Side chains at the interface of a minibinder and a DUF4375 protein

The surface this minibinder covers on its target, a DUF4375 domain-containing protein, is built from helices. It mixes tyrosines and small alanines and glycines with polar and charged side chains. Nobody has measured binding here, and every structure and outcome described is a computer prediction.

Target sequence: MADERPVARTKHCELSLDQLAEIQPGLGRLMPEVSERFWILYYAAKEGNWGLAQYQLNGVRNLLRIGAITRPKMANYLNSFSQGHLSAVEKAIAARDLASFEQAYQKAVEGANAYHNATGHAEIEWKLPPDPPQHLELRPRQAKDTPNDSGQ

Starting binder, 69 residues: SEIAELERQVRAVQSAFLTFNSGHDLDDADVIVPAFHMNEFHDARTAADKRYWLRKAREAFNFIKRKNQ

Here is the predicted structure of the unmutated complex.
């Protein structure tokens, strides 16, 4: 029997525990967004938009955290990827060092694919798309980055 | 229970490994082996099998620590 007692309230309704559990995403729903954010992240860094690169990295880390909760069998791989590879990418972003970023990013792609193989998903090979996303402005917002010096 | 205690211990191994990983540049192979053992721990159904996989996870992590010192 469905749980009739409210356990959570949204702006629009109350949700039972069964309803909350049913709507939690598995990896099949999380990984497409991880992929898109990791794609945007690369080209943002290439354009020198380190803020956007960091924003997308935060999104990836958050999605992996959710995946580790909803797929406990994968948690060790997801958490290890975040603490190792994403931390290395984040360090390069913080340094605004494109050469270090390129190296850390490439290692992260290789690591992701090694983990696909290790978890029985050898059919999955992620590759960075060769073109940047065309629906986002990737260049830094320079007027907002240096308003005093250039806005005289 | 014994299983509850083993669950606590494997989570401690996982936490220690993640801390070590964040401070070192580990090869992906060095991540995969302890992750595999910890995952087999979670799939195991008996205390005996869980004890086995916990031991394997600890051995793998100890090897990784020595290799990366």
């Amino acid at each position: 029997m469905a749980d009739e007692r409210p356990v959570a309230r949204t702006k629009h309704c109350e949700l039972s525990l069964d309803q909350l559990a049913e709507i939690q995403p598995g990896l099949g729903r999380l990984m497409p967004e991880v992929s898109e954010r990791f794609w945007i992240l690369y080209y943002a860094a290439k354009e020198g938009n380190w803020g956007l690169a960091q924003y997308q990295l935060n999104g990836v880390r958050n999605l992996l955290r959710i995946g580790a909760i909803t797929r406990p069998k994968m948690a060790n791989y997801l958490n290890s990827f975040s603490q190792g590879h994403l931390s290395a990418v984040e360090k390069a972003i913080a340094a605004r060092d494109l050469a270090s970023f390129e190296q850390a990013y490439q290692k992260a792609v290789e690591g992701a694919n090694a983990y696909h193989n290790a978890t029985g998903h050898a059919e999955i090979e992620w590759k960075l798309p060769p073109d940047p996303p065309q629906h986002l402005e990737l260049r830094p917002r320079q007027a907002k980055d240096t308003p005093n010096d250039s806005g005289q | 229970s014994e299983i509850a205690e083993l669950e606590r211990q494997v989570r401690a191994v996982q936490s220690a490994f993640l801390t070590f990983n964040s401070g070192h540049d580990l090869d992906d192979a060095d991540v995969i082996v302890p992750a595999f053992h910890m995952n087999e721990f979670h799939d195991a159904r008996t205390a005996a099998d869980k004890r086995y996989w916990l031991r394997k996870a600890r051995e793998a992590f100890n090897f990784i620590k020595r290799k990366n010192q």

Each candidate is made from the reference, the best design so far, and compared with it. All substitutions are in the binder.

What does A35L, in the binder's second helix, do to the starting design?

Prediction: The candidate far outperforms it in silico. The starting design cannot be placed reliably on the target, whereas Leu35 settles against target Asn76, Tyr77, Ser80 and Tyr115. Leucine plausibly fills a tyrosine-lined patch that alanine is too short to reach. A35L enters the reference.

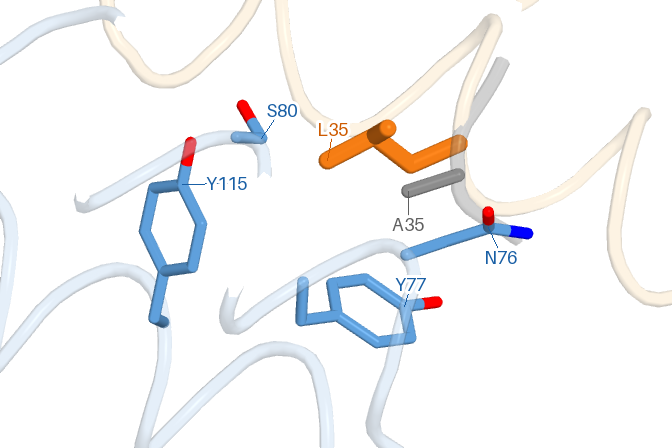
A35L, with the old side chain in gray, the new one in orange, and target Asn76, Tyr77, Ser80 and Tyr115 in blue. Throughout, dashed lines are the polar contacts of just the one model drawn; the discussion ignores those that don't recur across predictions.

How does D28S, earlier in the same helix, compare?

Prediction: It scores far below the reference and is dropped. Binder Asp28 hydrogen-bonds to target His85 and rests against Ala114; with serine, the binder has no dependable placement. Aspartate's reach or charge may help position the helix.

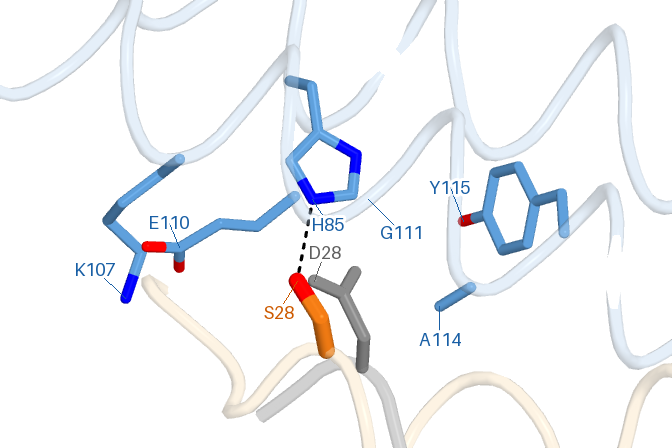
D28S beside target His85, Ala114 and Tyr115.

What follows when L35Y puts an aromatic ring at position 35?

Prediction: The modelled interface deteriorates sharply, so leucine stays. Its fit against target Asn76, Tyr77, Ser80 and Tyr115 gives way to an uncertain binding arrangement. The rigid ring is probably too bulky for this space.

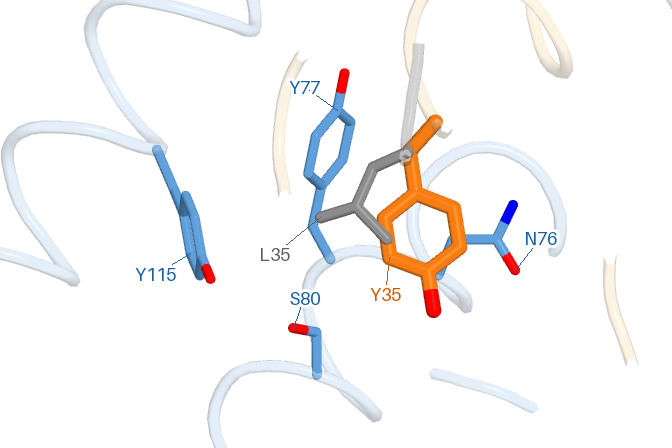
L35Y among target Asn76, Tyr77, Ser80 and Tyr115.

What is the effect of adding positive charge to the first helix with Q14K and S15R?

Prediction: The candidate scores about level with the reference, and neither substitution is kept. Binder Lys14 hydrogen-bonds to target Asn76, as Gln14 does, and position 15 makes no consistent contact as serine or arginine. The added charges seem to find no new partner.

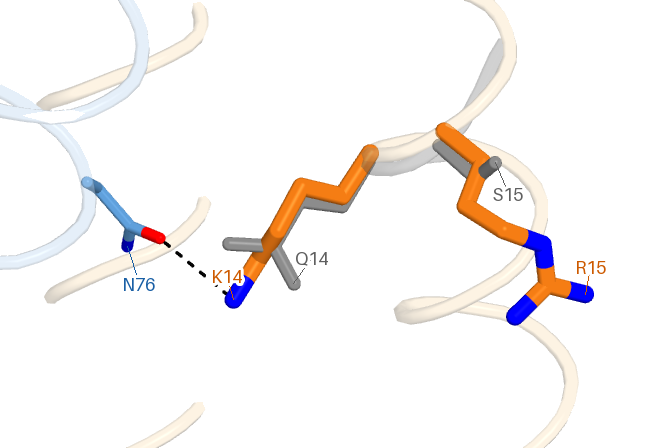
Q14K and S15R with target Asn76.

How does the second helix respond to F36K?

Prediction: The substitution is computed to be favorable and joins the reference. Binder Phe36 only grazes target Tyr77, while Lys36 lies against Ala118, and binder Ile32 gains contact with target Ala114. A flexible chain with a charged tip may suit this spot better than a poorly engaged ring.

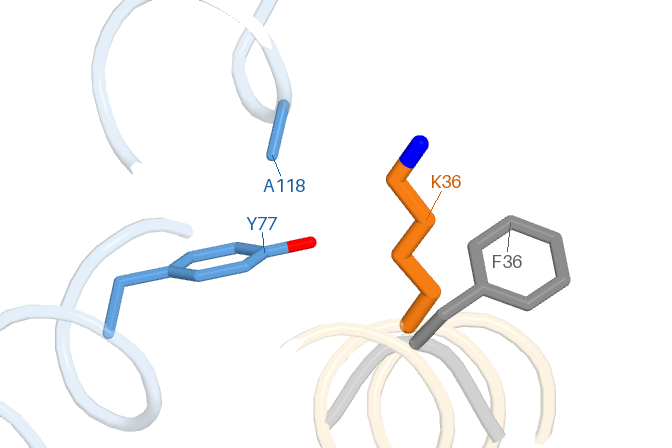
F36K near target Tyr77 and Ala118.

What happens when Q14T and D28S are made together?

Prediction: The pair underperforms badly in silico and is set aside. Binder Thr14 merely brushes target Asn76, losing glutamine's hydrogen bond. Binder Ser28 keeps the bond to target His85 but leaves Ala114, while binder Val31 gains contact with target Tyr115. D28S is already costly alone, so the share due to Q14T is unclear.

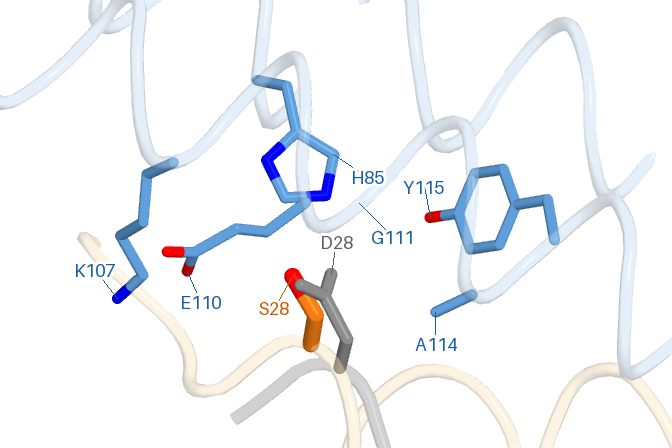
D28S with target His85, Ala114 and Tyr115.

Where do S15A and N21D, both in the first helix, leave the design?

Prediction: It scores far below the reference, which stands. Position 15 still has no lasting contact. Binder Asn21 hydrogen-bonds to both the backbone and side chain of target Ser80; Asp21 loses the backbone bond, and binder Asp28 parts from target Ala114. The contacts point to N21D, though this pair cannot isolate it.

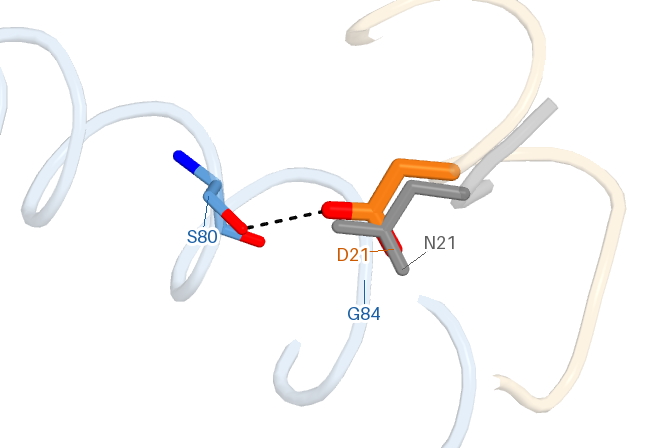
N21D next to target Ser80 and Gly84.

Does moving a methyl branch in the second helix, with I32L, matter?

Prediction: The modelled interface is about as good as before, and isoleucine is retained. Both side chains sit against target Ala114, Tyr115 and Ala118, and leucine also reaches Tyr77. Meanwhile binder Asp25 and Lys36 lose their packing with target Lys107 and Ala118, respectively. Gains and losses may cancel.

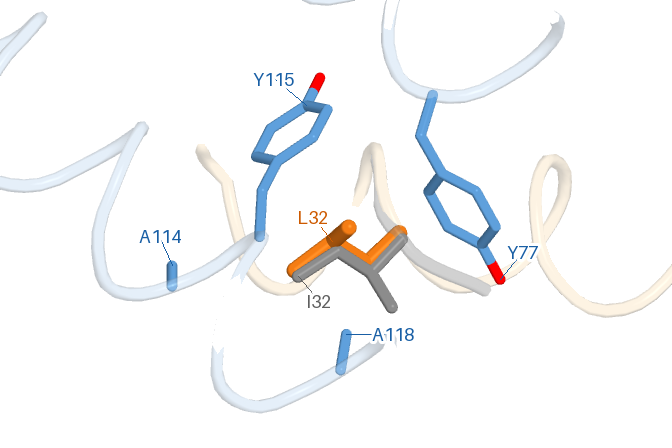
I32L amid target Tyr77, Ala114, Tyr115 and Ala118.

What comes of placing a charge in each of these helices with N21K and N39D?

Prediction: The combination is computed to be strongly unfavorable and is discarded. Binder Lys21 leans on target Ser80 and Gly84 without asparagine's hydrogen bonds. Binder Asn39 hydrogen-bonds to target Asn76 and the backbone of Lys73; Asp39 trades these for a salt bridge to Lys73 and contact with Tyr77. Binder Asp25 and Asp28 also lose packing. The salt bridge apparently cannot offset the losses, but neither substitution can be singled out.

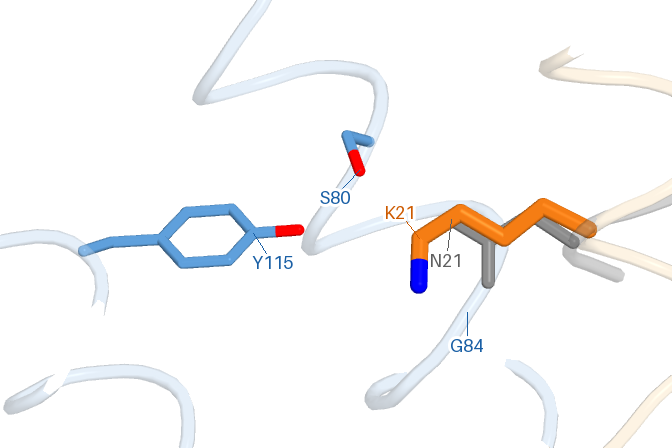
N21K with target Ser80, Gly84 and Tyr115.

How does K36R, exchanging one positive side chain for another, fare?

Prediction: It roughly matches the reference in silico, and lysine remains. Binder Arg36 only skims target Tyr77 and Ala118, which suggests that lysine's closer contact with Ala118 is not essential.

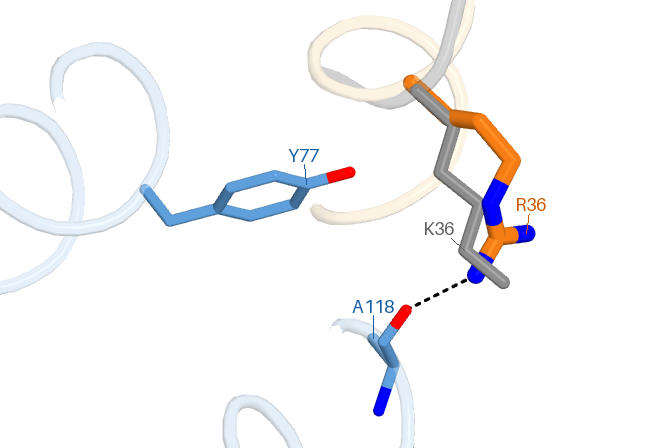
K36R alongside target Tyr77 and Ala118.

What does N21D do by itself?

Prediction: The modelled interface deteriorates greatly, and asparagine is kept. Again the bond to the backbone of target Ser80 disappears, as does the contact of binder Asp28 with target Ala114. Asparagine can donate a hydrogen bond to a backbone carbonyl and aspartate cannot, a likely reason why such similar shapes behave so differently.

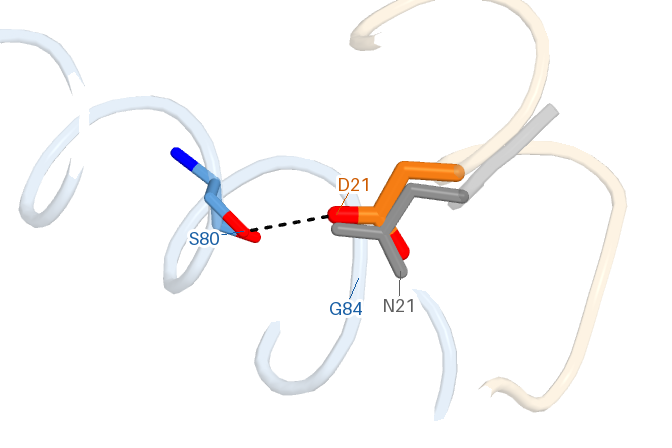
N21D shown with target Ser80 and Gly84.

What results from shortening position 36 with K36S?

Prediction: The candidate scores below the reference and is not adopted. Binder Ser36 gives up target Ala118 and makes only glancing contact with Tyr77. Taken with phenylalanine and arginine, this suggests a preference for a long, flexible, positive side chain.

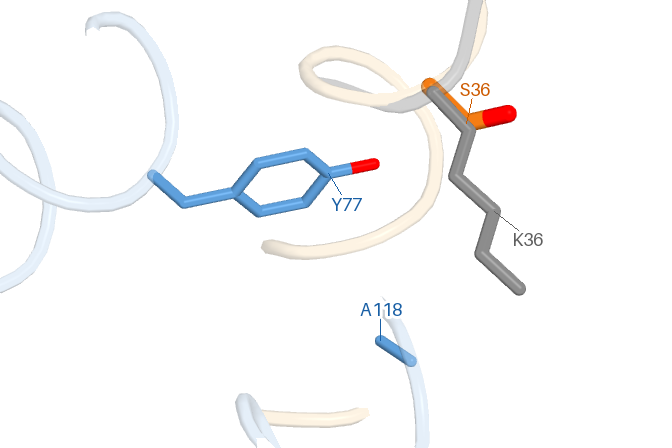
K36S near target Tyr77 and Ala118.

How do P34L and H42E, both in the second helix, affect the design?

Prediction: Together they outperform the reference by a wide margin in silico, and both are carried forward. Neither new side chain contacts the target consistently; Pro34 does not either, and His42 only grazes target Asn76. Elsewhere, binder Asn21 gains target Gly84 and binder Met38 gains target Asn76, while binder Leu18, Ser22 and Asp28 lose packing with target Ser80, Gln83 and Ala114, respectively. These contacts do not explain the gain. Removing a proline may steady the helix, but neither substitution is tested alone.

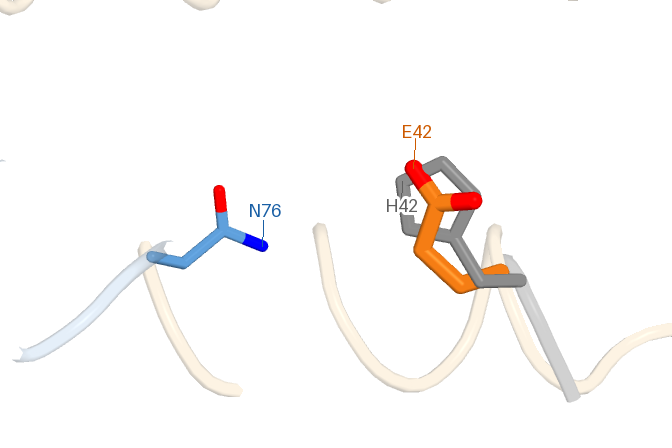
H42E with target Asn76.

What does the unbranched side chain of L35M bring?

Prediction: It is computed to be unfavorable, so leucine holds its place. Binder Met35 keeps target Asn76 and Tyr77 but misses Ser80 and Tyr115. Leucine's forked end seems to cover the patch more fully.

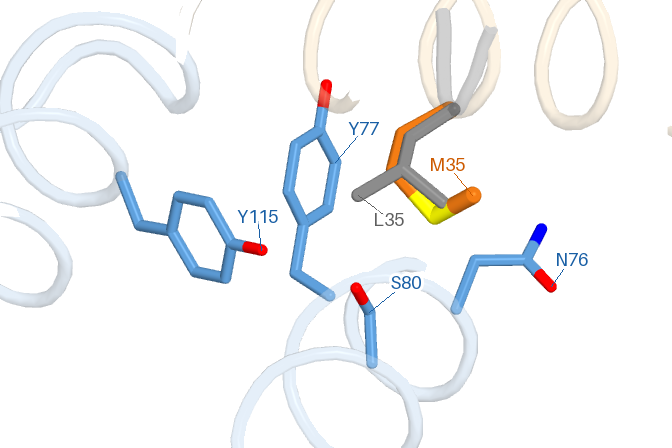
L35M among target Asn76, Tyr77, Ser80 and Tyr115.

What happens with D25G in the connecting loop and M38W in the second helix?

Prediction: The candidate underperforms in silico, leaving the reference unchanged. Binder Gly25 forfeits aspartate's salt bridge and packing with target Lys107. Binder Trp38 meets target Asn76 as methionine does, and binder Asn21 loses target Gly84. The missing salt bridge is a plausible cause, though tryptophan's bulk could contribute.

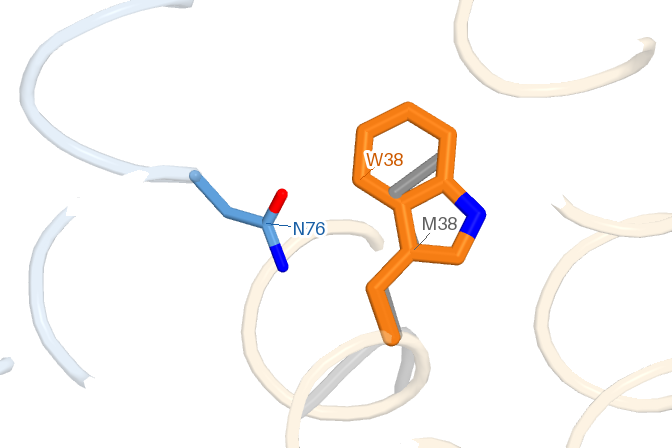
M38W beside target Asn76.

How do the neighboring substitutions L35I and K36G compare with the reference?

Prediction: They score below it, and neither is retained. Binder Ile35 keeps target Asn76 and Tyr77 but loses Ser80 and Tyr115, and binder Gly36 loses target Ala118. Binder Phe17 gains target Ser80, while binder Asn39 drops its bond to the backbone of target Lys73. Each substitution echoes an earlier loss at its position, so either may be responsible.

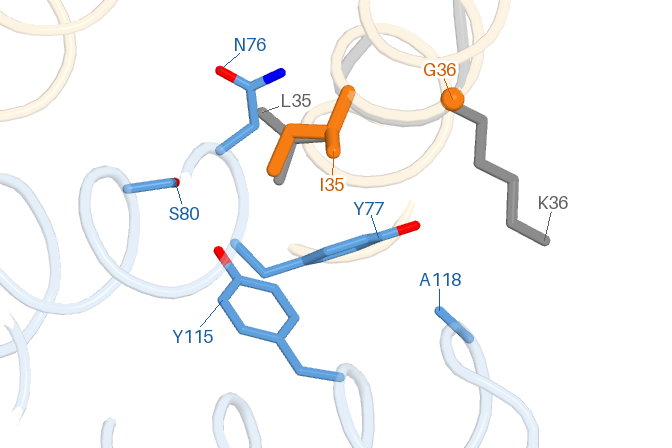
L35I and K36G with target Asn76, Tyr77, Ser80, Tyr115 and Ala118.

What is the effect of lengthening an amide side chain with N39Q?

Prediction: The modelled interface deteriorates, and asparagine stays. Binder Gln39 only brushes target Lys73 and Asn76, to which Asn39 hydrogen-bonds. The extra methylene probably carries the amide out of bonding position.

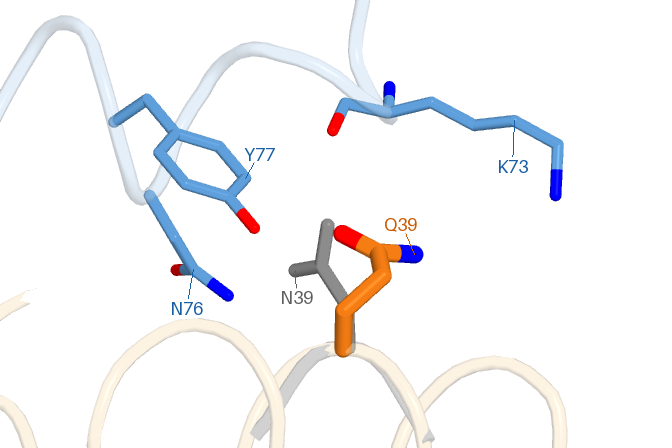
N39Q near target Lys73, Asn76 and Tyr77.

The best design overall carries P34L, A35L, F36K and H42E. It scores far above the start, and its interface is predicted with confidence.

Final sequence: SEIAELERQVRAVQSAFLTFNSGHDLDDADVIVLLKHMNEFEDARTAADKRYWLRKAREAFNFIKRKNQ

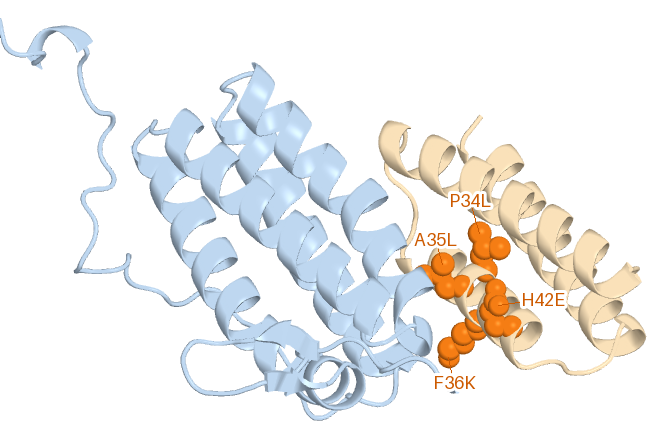
The final complex, with the target in pale blue, the binder in pale orange, and the P34L, A35L, F36K and H42E side chains as orange spheres.

Against this target, the predictions favor a closely fitted hydrophobic center. Binder Leu35 spans target Asn76, Tyr77, Ser80 and Tyr115, and isoleucine or leucine at binder position 32 covers target Ala114, Tyr115 and Ala118. Beside them, position 36 does best with lysine or arginine.

Around that center they favor precisely placed polar groups: binder Asn21 for target Ser80, binder Asp28 for target His85, and binder Asn39 for target Asn76 and the Lys73 backbone. The final model also has salt bridges from binder Asp25 and Asp43 to target Lys107 and Lys73, respectively, and a hydrogen bond from binder Gln14 to target Asn76, though none is tested in isolation. Binder Leu34 and Glu42 are favored as a pair despite lacking consistent target contact.

The predictions argue against alanine, tyrosine or methionine at position 35, phenylalanine or serine at 36, and serine at 28. Even close relatives of asparagine, aspartate at 21 and glutamine at 39, lose hydrogen bonds and are computed to be unfavorable.